Designing a helical minibinder against a ChrR-like cupin domain

This site on the ChrR-like cupin domain-containing protein from Actinomycetes posed an awkward chemical problem. Its strands and loops were rich in threonine and glycine, with a few aliphatic side chains, two acidic ones and no aromatic rings. A binder had to cover small nonpolar patches while accommodating the hydroxyls, backbone groups and charges between them.

Target sequence: MKEEREFFPTGDIAWEVVEGIEQRVLSIDNADGTLTRLARWPAGTTSGVDVIQHDYVEEVYLFEGELTDLTLEQTFHPGDYACRPPGMPHGPYTTVNGCLMLEIRYSAR

Starting binder, 74 residues: QSPFEKENKRYRRMILKRIVYHFQEDKDLSKGQQYLDVYLKWAKIVRALKEGDEEKMEEALEELKEEIREIFAQ

Folding the sequences together gives this model.
Amino acid sequence: MKEEREFFPTGDIAWEVVEGIEQRVLSIDNADGTLTRLARWPAGTTSGVDVIQHDYVEEVYLFEGELTDLTLEQTFHPGDYACRPPGMPHGPYTTVNGCLMLEIRYSAR
Amino acid sequence: QSPFEKENKRYRRMILKRIVYHFQEDKDLSKGQQYLDVYLKWAKIVRALKEGDEEKMEEALEELKEEIREIFAQ
Repeated sequence: MKEEREFFPTGDIAWEVVEGIEQRVLSIDNADGTLTRLARWPAGTTSGVDVIQHDYVEEVYLFEGELTDLTLEQTFHPGDYACRPPGMPHGPYTTVNGCLMLEIRYSAR
Repeated sequence: QSPFEKENKRYRRMILKRIVYHFQEDKDLSKGQQYLDVYLKWAKIVRALKEGDEEKMEEALEELKEEIREIFAQ
């Protein structure tokens, strides 16, 4: 279970580089890997040429910048949202100017 | 699959690989954006063709193929 933590400034958490993007893990359950993070993609970031799939549920809310889905052939903007159940093919993605999103990952039941 | 759909898939894959190369390997934001703009323009024209706006959009697609050839030659 995630630890209890009331409001705090997320700026207190240093940005950590992971696979060419930056993250701030806001909360995590180390027992099952359930997590909530801020993800920041620098300008000119891409996830690669392959469509993505994973075995967890992922919810994403875009706060800043833009993100282009190369399969959908559409660019998404702040306020846009995605819910990805396990196995859903999605992406690949690129961002010209960079973007900031909230990501929530948890196991399906 | 139709010759049009085969050509469409070929162009989309070719341009997508260039987007990724210039962002990831080349680190050339300007070139990466150039290929992304072409990718999205291609997609827009193909959608218009499928919706029945054929003659004008066929001309636009052929012009875009010329632009792609020029960009790929750089």

The structures described here, like every gain or loss in affinity, were computed rather than measured.

Two binder helices met the target. On the first, Leu16, Val20, Phe23 and Gln24 covered a surface that included the target's Gly44, Thr46, Val49, Leu70 and Thr94. The second ran from the target's Ala43 and Val96 to its Glu73, which formed salt bridges with binder Arg12 and Arg47. Each variant was made by mutating the best design so far.

1. Valine 20 to tyrosine was paired with phenylalanine 23 to tyrosine, both in the first helix. The valine had rested on the target's Gly48 and Val49, the phenylalanine on its Gly44, Thr46 and Thr94. Predicted affinity fell sharply, and the binder could not be placed reliably. Extra bulk against the loop or a poorly accommodated hydroxyl could have been responsible.

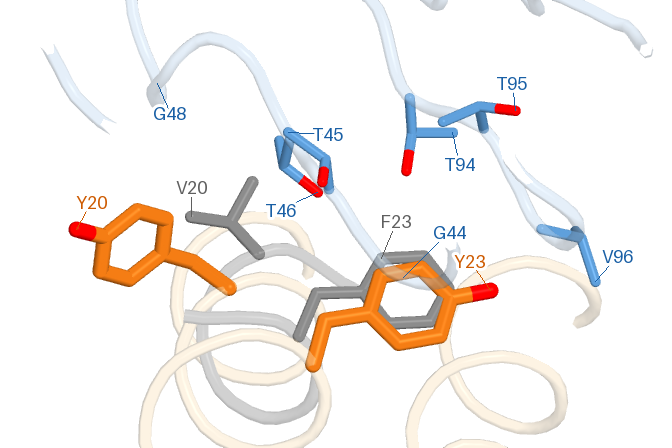
Phenylalanine 23 to tyrosine and valine 20 to tyrosine near target Gly44, Thr46, Gly48 and Thr94, with old side chains gray, new ones orange and target residues blue. Only one of the repeated predictions is pictured each time, with dashes for its possible hydrogen bonds; a bond that most other predictions lack is treated as absent in the text.

2. Phenylalanine 23 to histidine altered the same ring, while leucine 40 to arginine replaced a second-helix contact with the target's Glu73. The result was a large fall in predicted affinity, with no dependable model of the complex. Histidine may have been too polar for this patch, although the arginine could also have contributed.

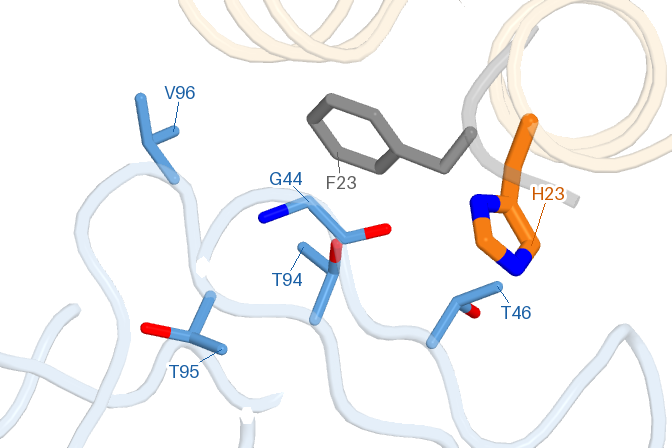
Phenylalanine 23 to histidine, overlaid on the earlier pose, near target Gly44, Thr46 and Thr94.

3. Glutamine 24 to arginine came with tyrosine 35 to methionine. The glutamine had leaned on the target's Thr46, whereas the tyrosine, in the second helix, had no consistent partner there. Predicted affinity rose, and both mutations were carried forward. Binder Arg24 kept the contact and added hydrogen bonds to the backbone of target Thr46 and Ser47, while Met35 stayed off the interface. The binder's Arg13 and Leu36 also picked up target Val49 and Thr68, respectively. A long donor reaching exposed carbonyls was a plausible explanation, but neither mutation was tested alone.

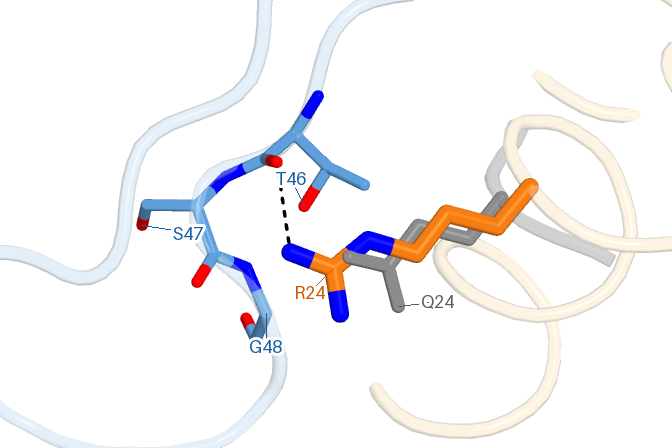
Glutamine 24 to arginine beside target Thr46, Ser47 and Gly48.

4. Leucine 40 to phenylalanine and arginine 47 to lysine changed two second-helix neighbors of the target's Glu73, one packed against it and the other paired with its charge. Predicted affinity fell. The new ring touched target Thr68 and Glu73, but the lysine made no lasting contact and binder Leu36 lost Thr68. The missing salt bridge may have cost more than the ring supplied.

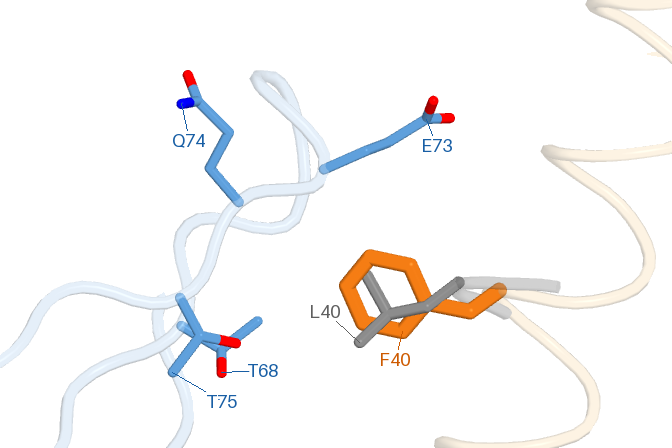
Leucine 40 to phenylalanine near target Thr68, Glu73, Gln74 and Thr75.

5. Isoleucine 19 to phenylalanine enlarged a first-helix residue that had only grazed the target's Thr94. This brought a fall in predicted affinity. The ring reached target Gly44, Thr94 and Val96, and the binder shifted. Its Lys9 now touched target Val49 and paired with Asp50, but its Val20 left target Thr46 and Gly48, and its Arg13 lost a hydrogen bond to the Val49 backbone. The ring seemed to have been accommodated at the expense of existing contacts.

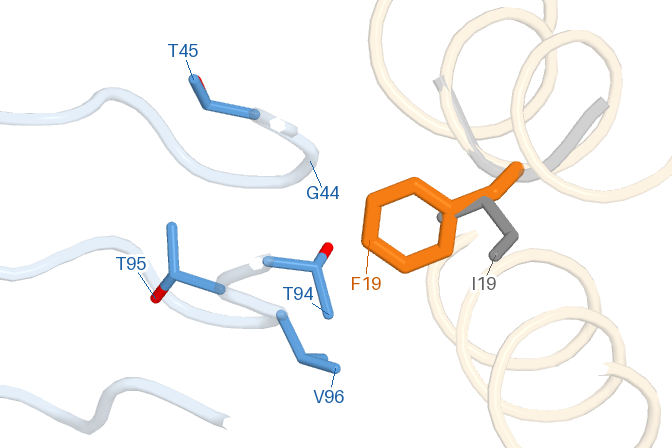
Isoleucine 19 to phenylalanine near target Gly44, Thr94 and Val96, with the old binder overlaid on the new pose.

6. Lysine 9 to glutamate, in the first helix, accompanied glycine 32 to lysine, in the second. Neither original residue had consistently touched the target. Predicted affinity rose substantially, making this the best design so far. Binder Lys32 lay against target Gly44, while Glu9 remained off the interface. Elsewhere, the binder's Lys17 reached target Val49, its Lys44 reached target Glu73, and its Arg47 bonded to the backbone of target Thr71, although some first-helix contacts lapsed. Replacing glycine may have steadied the helix, and glutamate may have eased repulsion in a basic stretch of the binder, but their shares could not be separated.

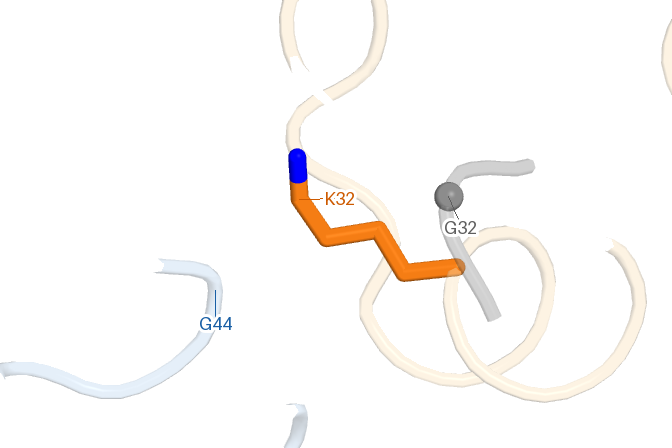
Glycine 32 to lysine beside target Gly44.

7. Phenylalanine 72 to glutamate changed a third-helix residue with no regular target contact. Predicted affinity fell steeply. The glutamate also stayed clear of the target, and binder Lys44 lost target Glu73. The contacts hardly explained so large an effect; perhaps the ring had supported the binder's own fold.

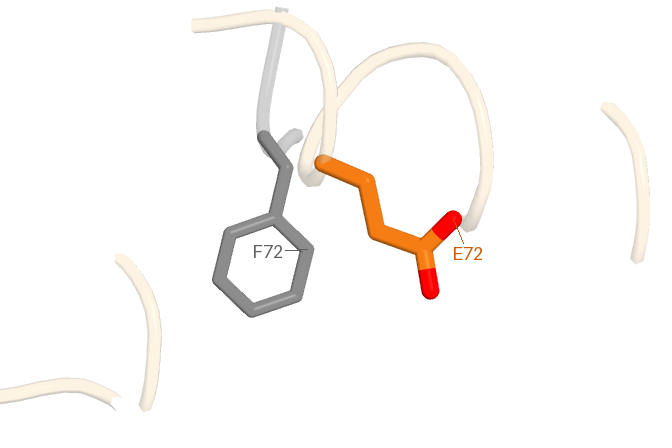
Phenylalanine 72 to glutamate, with no target residue near enough to show.

8. Arginine 12 to lysine was combined with arginine 24 to methionine. The first arginine by now only brushed the target's Glu73, and the second lay on its Thr46. There was a large fall in predicted affinity. Binder Lys12 nevertheless gained a salt bridge to Glu73 and a hydrogen bond to the target's Thr71 backbone, and the methionine still touched Thr46. However, the binder's Leu16, Lys44 and Arg47 lost target Val49, Glu73 and Thr71, respectively. Those losses, or methionine's lack of a side-chain donor, may have outweighed the gains.

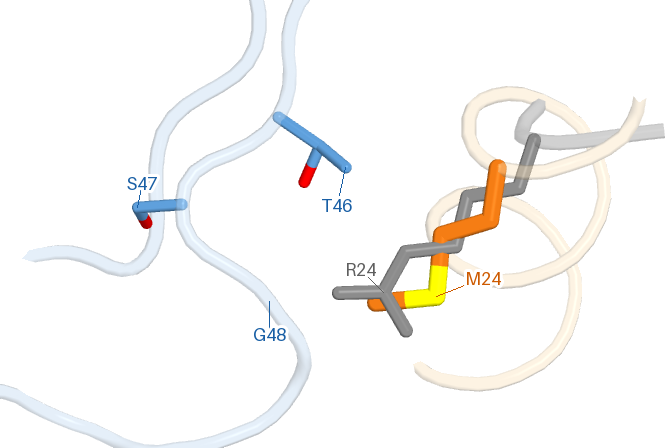
Arginine 24 to methionine beside target Thr46, Ser47 and Gly48.

9. Arginine 12 to leucine came with arginine 47 to aspartate. The former arginine had skimmed the target's Glu73, while the latter held both that carboxylate and the target's Thr71 backbone. Predicted affinity fell heavily. Neither replacement engaged the target, and the binder sat differently. Removing two positive charges and adding a negative one probably made this region a poor match for the glutamate.

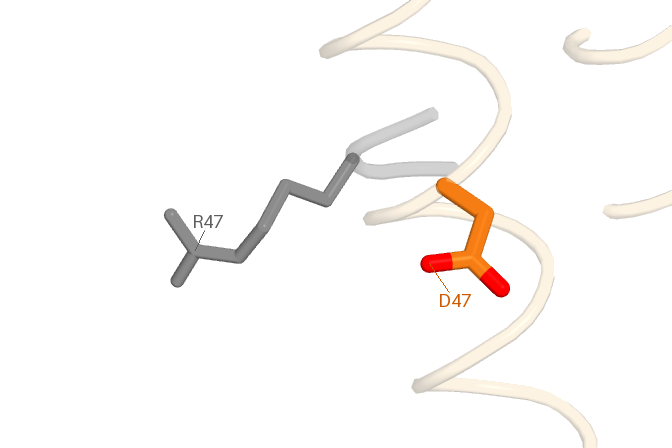
Arginine 47 to aspartate, with the old binder overlaid on the new pose and no target residue near enough to show.

10. Leucine 29 to valine and leucine 36 to asparagine altered second-helix residues that had touched the target's Ala43 and Thr68, respectively. Predicted affinity fell a long way, and no convincing binding mode emerged. Shortening one nonpolar contact and making the other polar could each have loosened the packing.

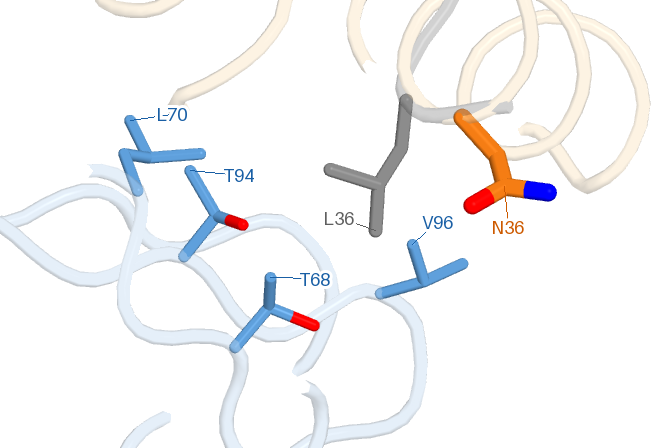
Leucine 36 to asparagine, overlaid on the earlier pose, near target Thr68, Leu70, Thr94 and Val96.

11. Leucine 16 to lysine was paired with leucine 36 to glutamine. The first leucine had nestled among the target's Val49, Leu70 and Pro92, and the second against its Thr68. A steep fall in predicted affinity followed, leaving the binder's placement uncertain. Both mutations put polar groups where hydrocarbon had been, and stripping water from them was probably costly.

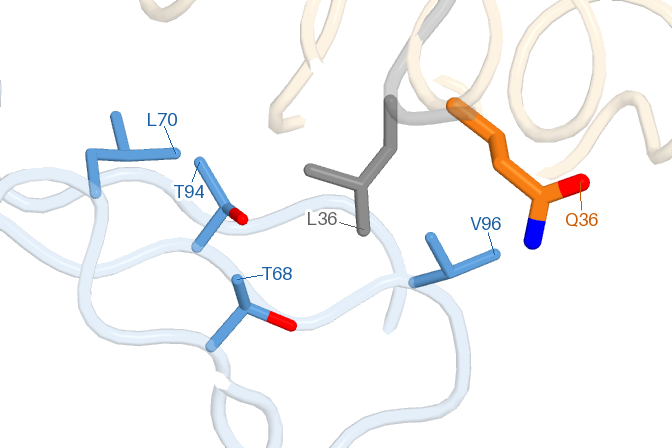
Leucine 36 to glutamine, overlaid on the earlier pose, near target Thr68, Leu70, Thr94 and Val96.

12. Leucine 36 to asparagine was next made alone, at the contact with target Thr68. Predicted affinity fell sharply, and the complex could not be modelled with confidence. This mutation was therefore damaging even with binder Leu29 intact. Since asparagine is not much smaller than leucine, its polarity seemed the likelier cause.

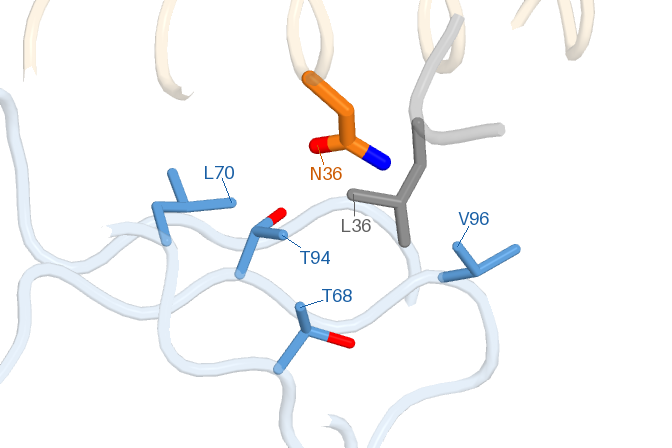
Leucine 36 to asparagine near target Thr68, Leu70, Thr94 and Val96.

13. Tyrosine 39 to tryptophan replaced a second-helix residue that both lay against the target's Leu70 and hydrogen-bonded to its backbone. The fall in predicted affinity was large, and no trustworthy arrangement was found. Tryptophan is wider and carries its donor in a different place, so it probably could not do both jobs.

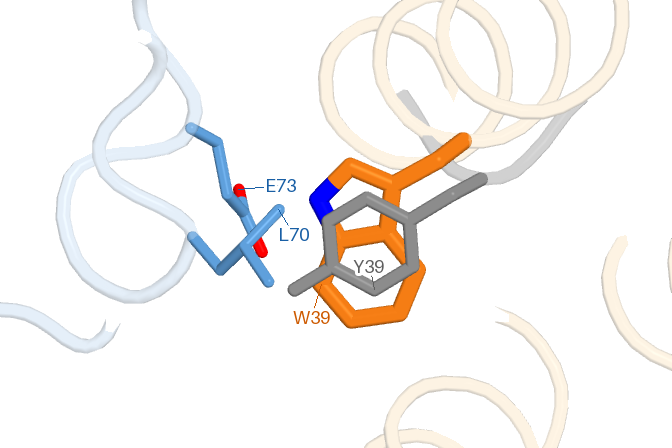
Tyrosine 39 to tryptophan beside target Leu70 and Glu73.

14. Isoleucine 19 to phenylalanine was tried again, now in a binder carrying Glu9 and Lys32, where the isoleucine had no persistent target contact. Predicted affinity rose, and the mutation was kept. The ring settled on target Leu70 and Thr94. Binder Leu36 gained Thr94 as Phe23 gave it up, and binder Arg13 lost its hydrogen bond to target Val49. The reversal from variant 5 suggested that context decided where the ring fitted. Perhaps the binder's Lys32 now occupied the space by target Gly44, or its Glu9 disfavored the earlier shift toward target Asp50.

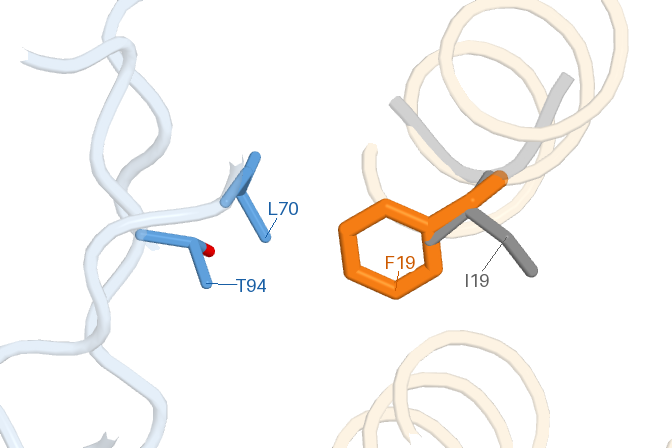
Isoleucine 19 to phenylalanine beside target Leu70 and Thr94.

15. Arginine 13 to histidine accompanied phenylalanine 23 to leucine. The arginine had made glancing contact with target Val49 and Asp50, while the ring covered target Gly44, Thr45, Thr46 and Val96. Predicted affinity fell greatly, with no well-defined complex. A branched leucine may have been unable to replace a flat ring lying over backbone, though the histidine's part remained unknown.

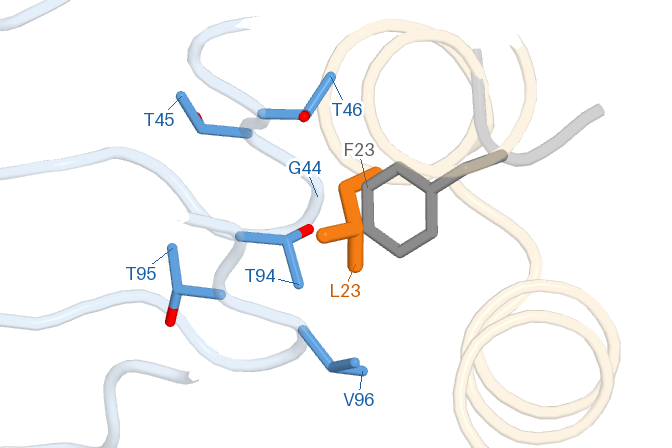
Phenylalanine 23 to leucine, overlaid on the earlier pose, near target Gly44, Thr45, Thr46 and Val96.

16. Phenylalanine 19 to asparagine was combined with lysine 32 to tryptophan. The phenylalanine had covered target Leu70 and Thr94, and the lysine had touched target Gly44. Predicted affinity fell by a wide margin, and the binder's position became unreliable. Lost nonpolar packing, crowding by the indole, or both could have accounted for this.

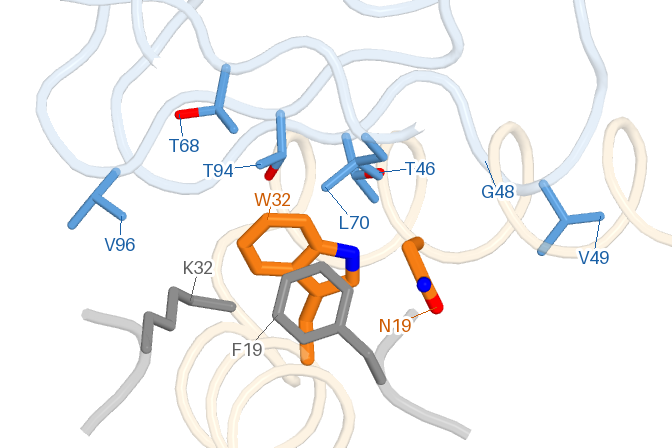
Lysine 32 to tryptophan and phenylalanine 19 to asparagine, overlaid on the earlier pose, near target Thr46, Leu70, Thr94 and Val96.

17. Alanine 43 to lysine lengthened a second-helix side chain that sat against the target's Glu73. Predicted affinity fell steeply. The lysine formed a salt bridge with Glu73 and a hydrogen bond to the target's Leu70 backbone. But binder Tyr39 lost its own bond to that backbone, and binder Leu16 lost target Leu70 and Pro92. The new interactions apparently displaced more valuable ones.

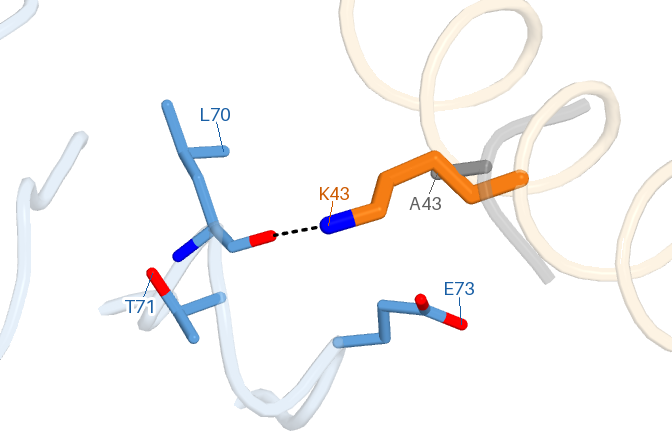
Alanine 43 to lysine near target Leu70, Thr71 and Glu73.

18. Leucine 36 to phenylalanine enlarged the residue lying on target Thr68 and Thr94. A large fall in predicted affinity resulted. The ring kept both partners and added target Val96, and binder Arg12 and Arg13 gained salt bridges to target Glu73 and Asp50. Meanwhile, binder Leu16 lost target Pro92, and binder Ala43 and Lys44 lost Glu73. The bulkier ring may have wedged the surfaces out of register.

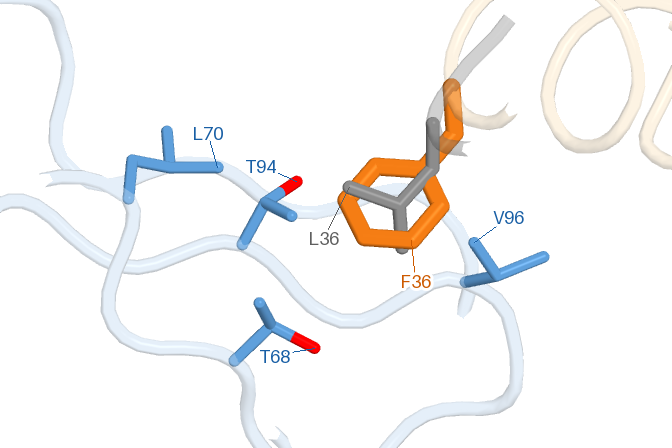
Leucine 36 to phenylalanine near target Thr68, Leu70, Thr94 and Val96.

The best design overall was variant 14: QSPFEKENERYRRMILKRFVYHFREDKDLSKKQQMLDVYLKWAKIVRALKEGDEEKMEEALEELKEEIREIFAQ

It carried lysine 9 to glutamate, isoleucine 19 to phenylalanine, glutamine 24 to arginine, glycine 32 to lysine and tyrosine 35 to methionine. Its predicted affinity was far above that of the starting binder, and its interface was modelled with confidence.

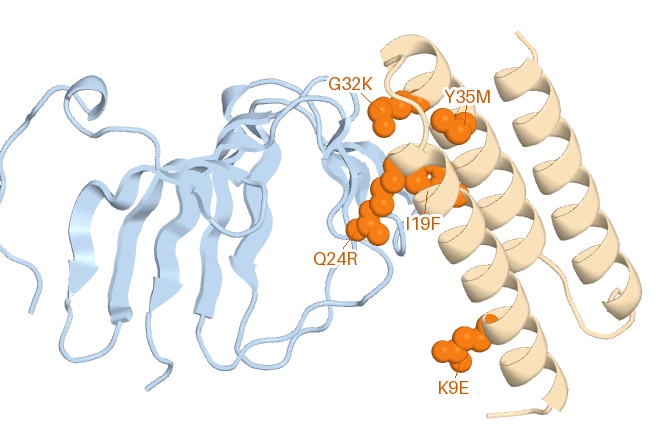
The final complex, with the target pale blue, the binder pale orange and the side chains that differ from the start as orange spheres.

Against this target, the predictions favored a closely fitted nonpolar center. Binder Leu16 lay among target Val49, Leu70 and Pro92, binder Val20 on target Gly48 and Val49, and binder Phe23 across target Gly44 to Thr46, though these three were only mutated in pairs. Single mutations gave firmer evidence on the binder's other positions: leucine was preferred to asparagine or phenylalanine at 36, tyrosine to tryptophan at 39, and alanine to lysine at 43. Phenylalanine at 19 helped only once Glu9 and Lys32 were present.

Around that center, the favored designs carried long basic side chains, with binder Arg24 by target Thr46, binder Lys32 by target Gly44, and binder Lys44 and Arg47 by target Glu73. The predictions argued against polar groups in the center, acidic replacements facing that glutamate, and swapping the binder's Phe72 for a charged residue, even though it lay off the interface. They also disfavored extra bulk or new salt bridges that came at the cost of the packing around binder Leu16 and the hydrogen bond from binder Tyr39.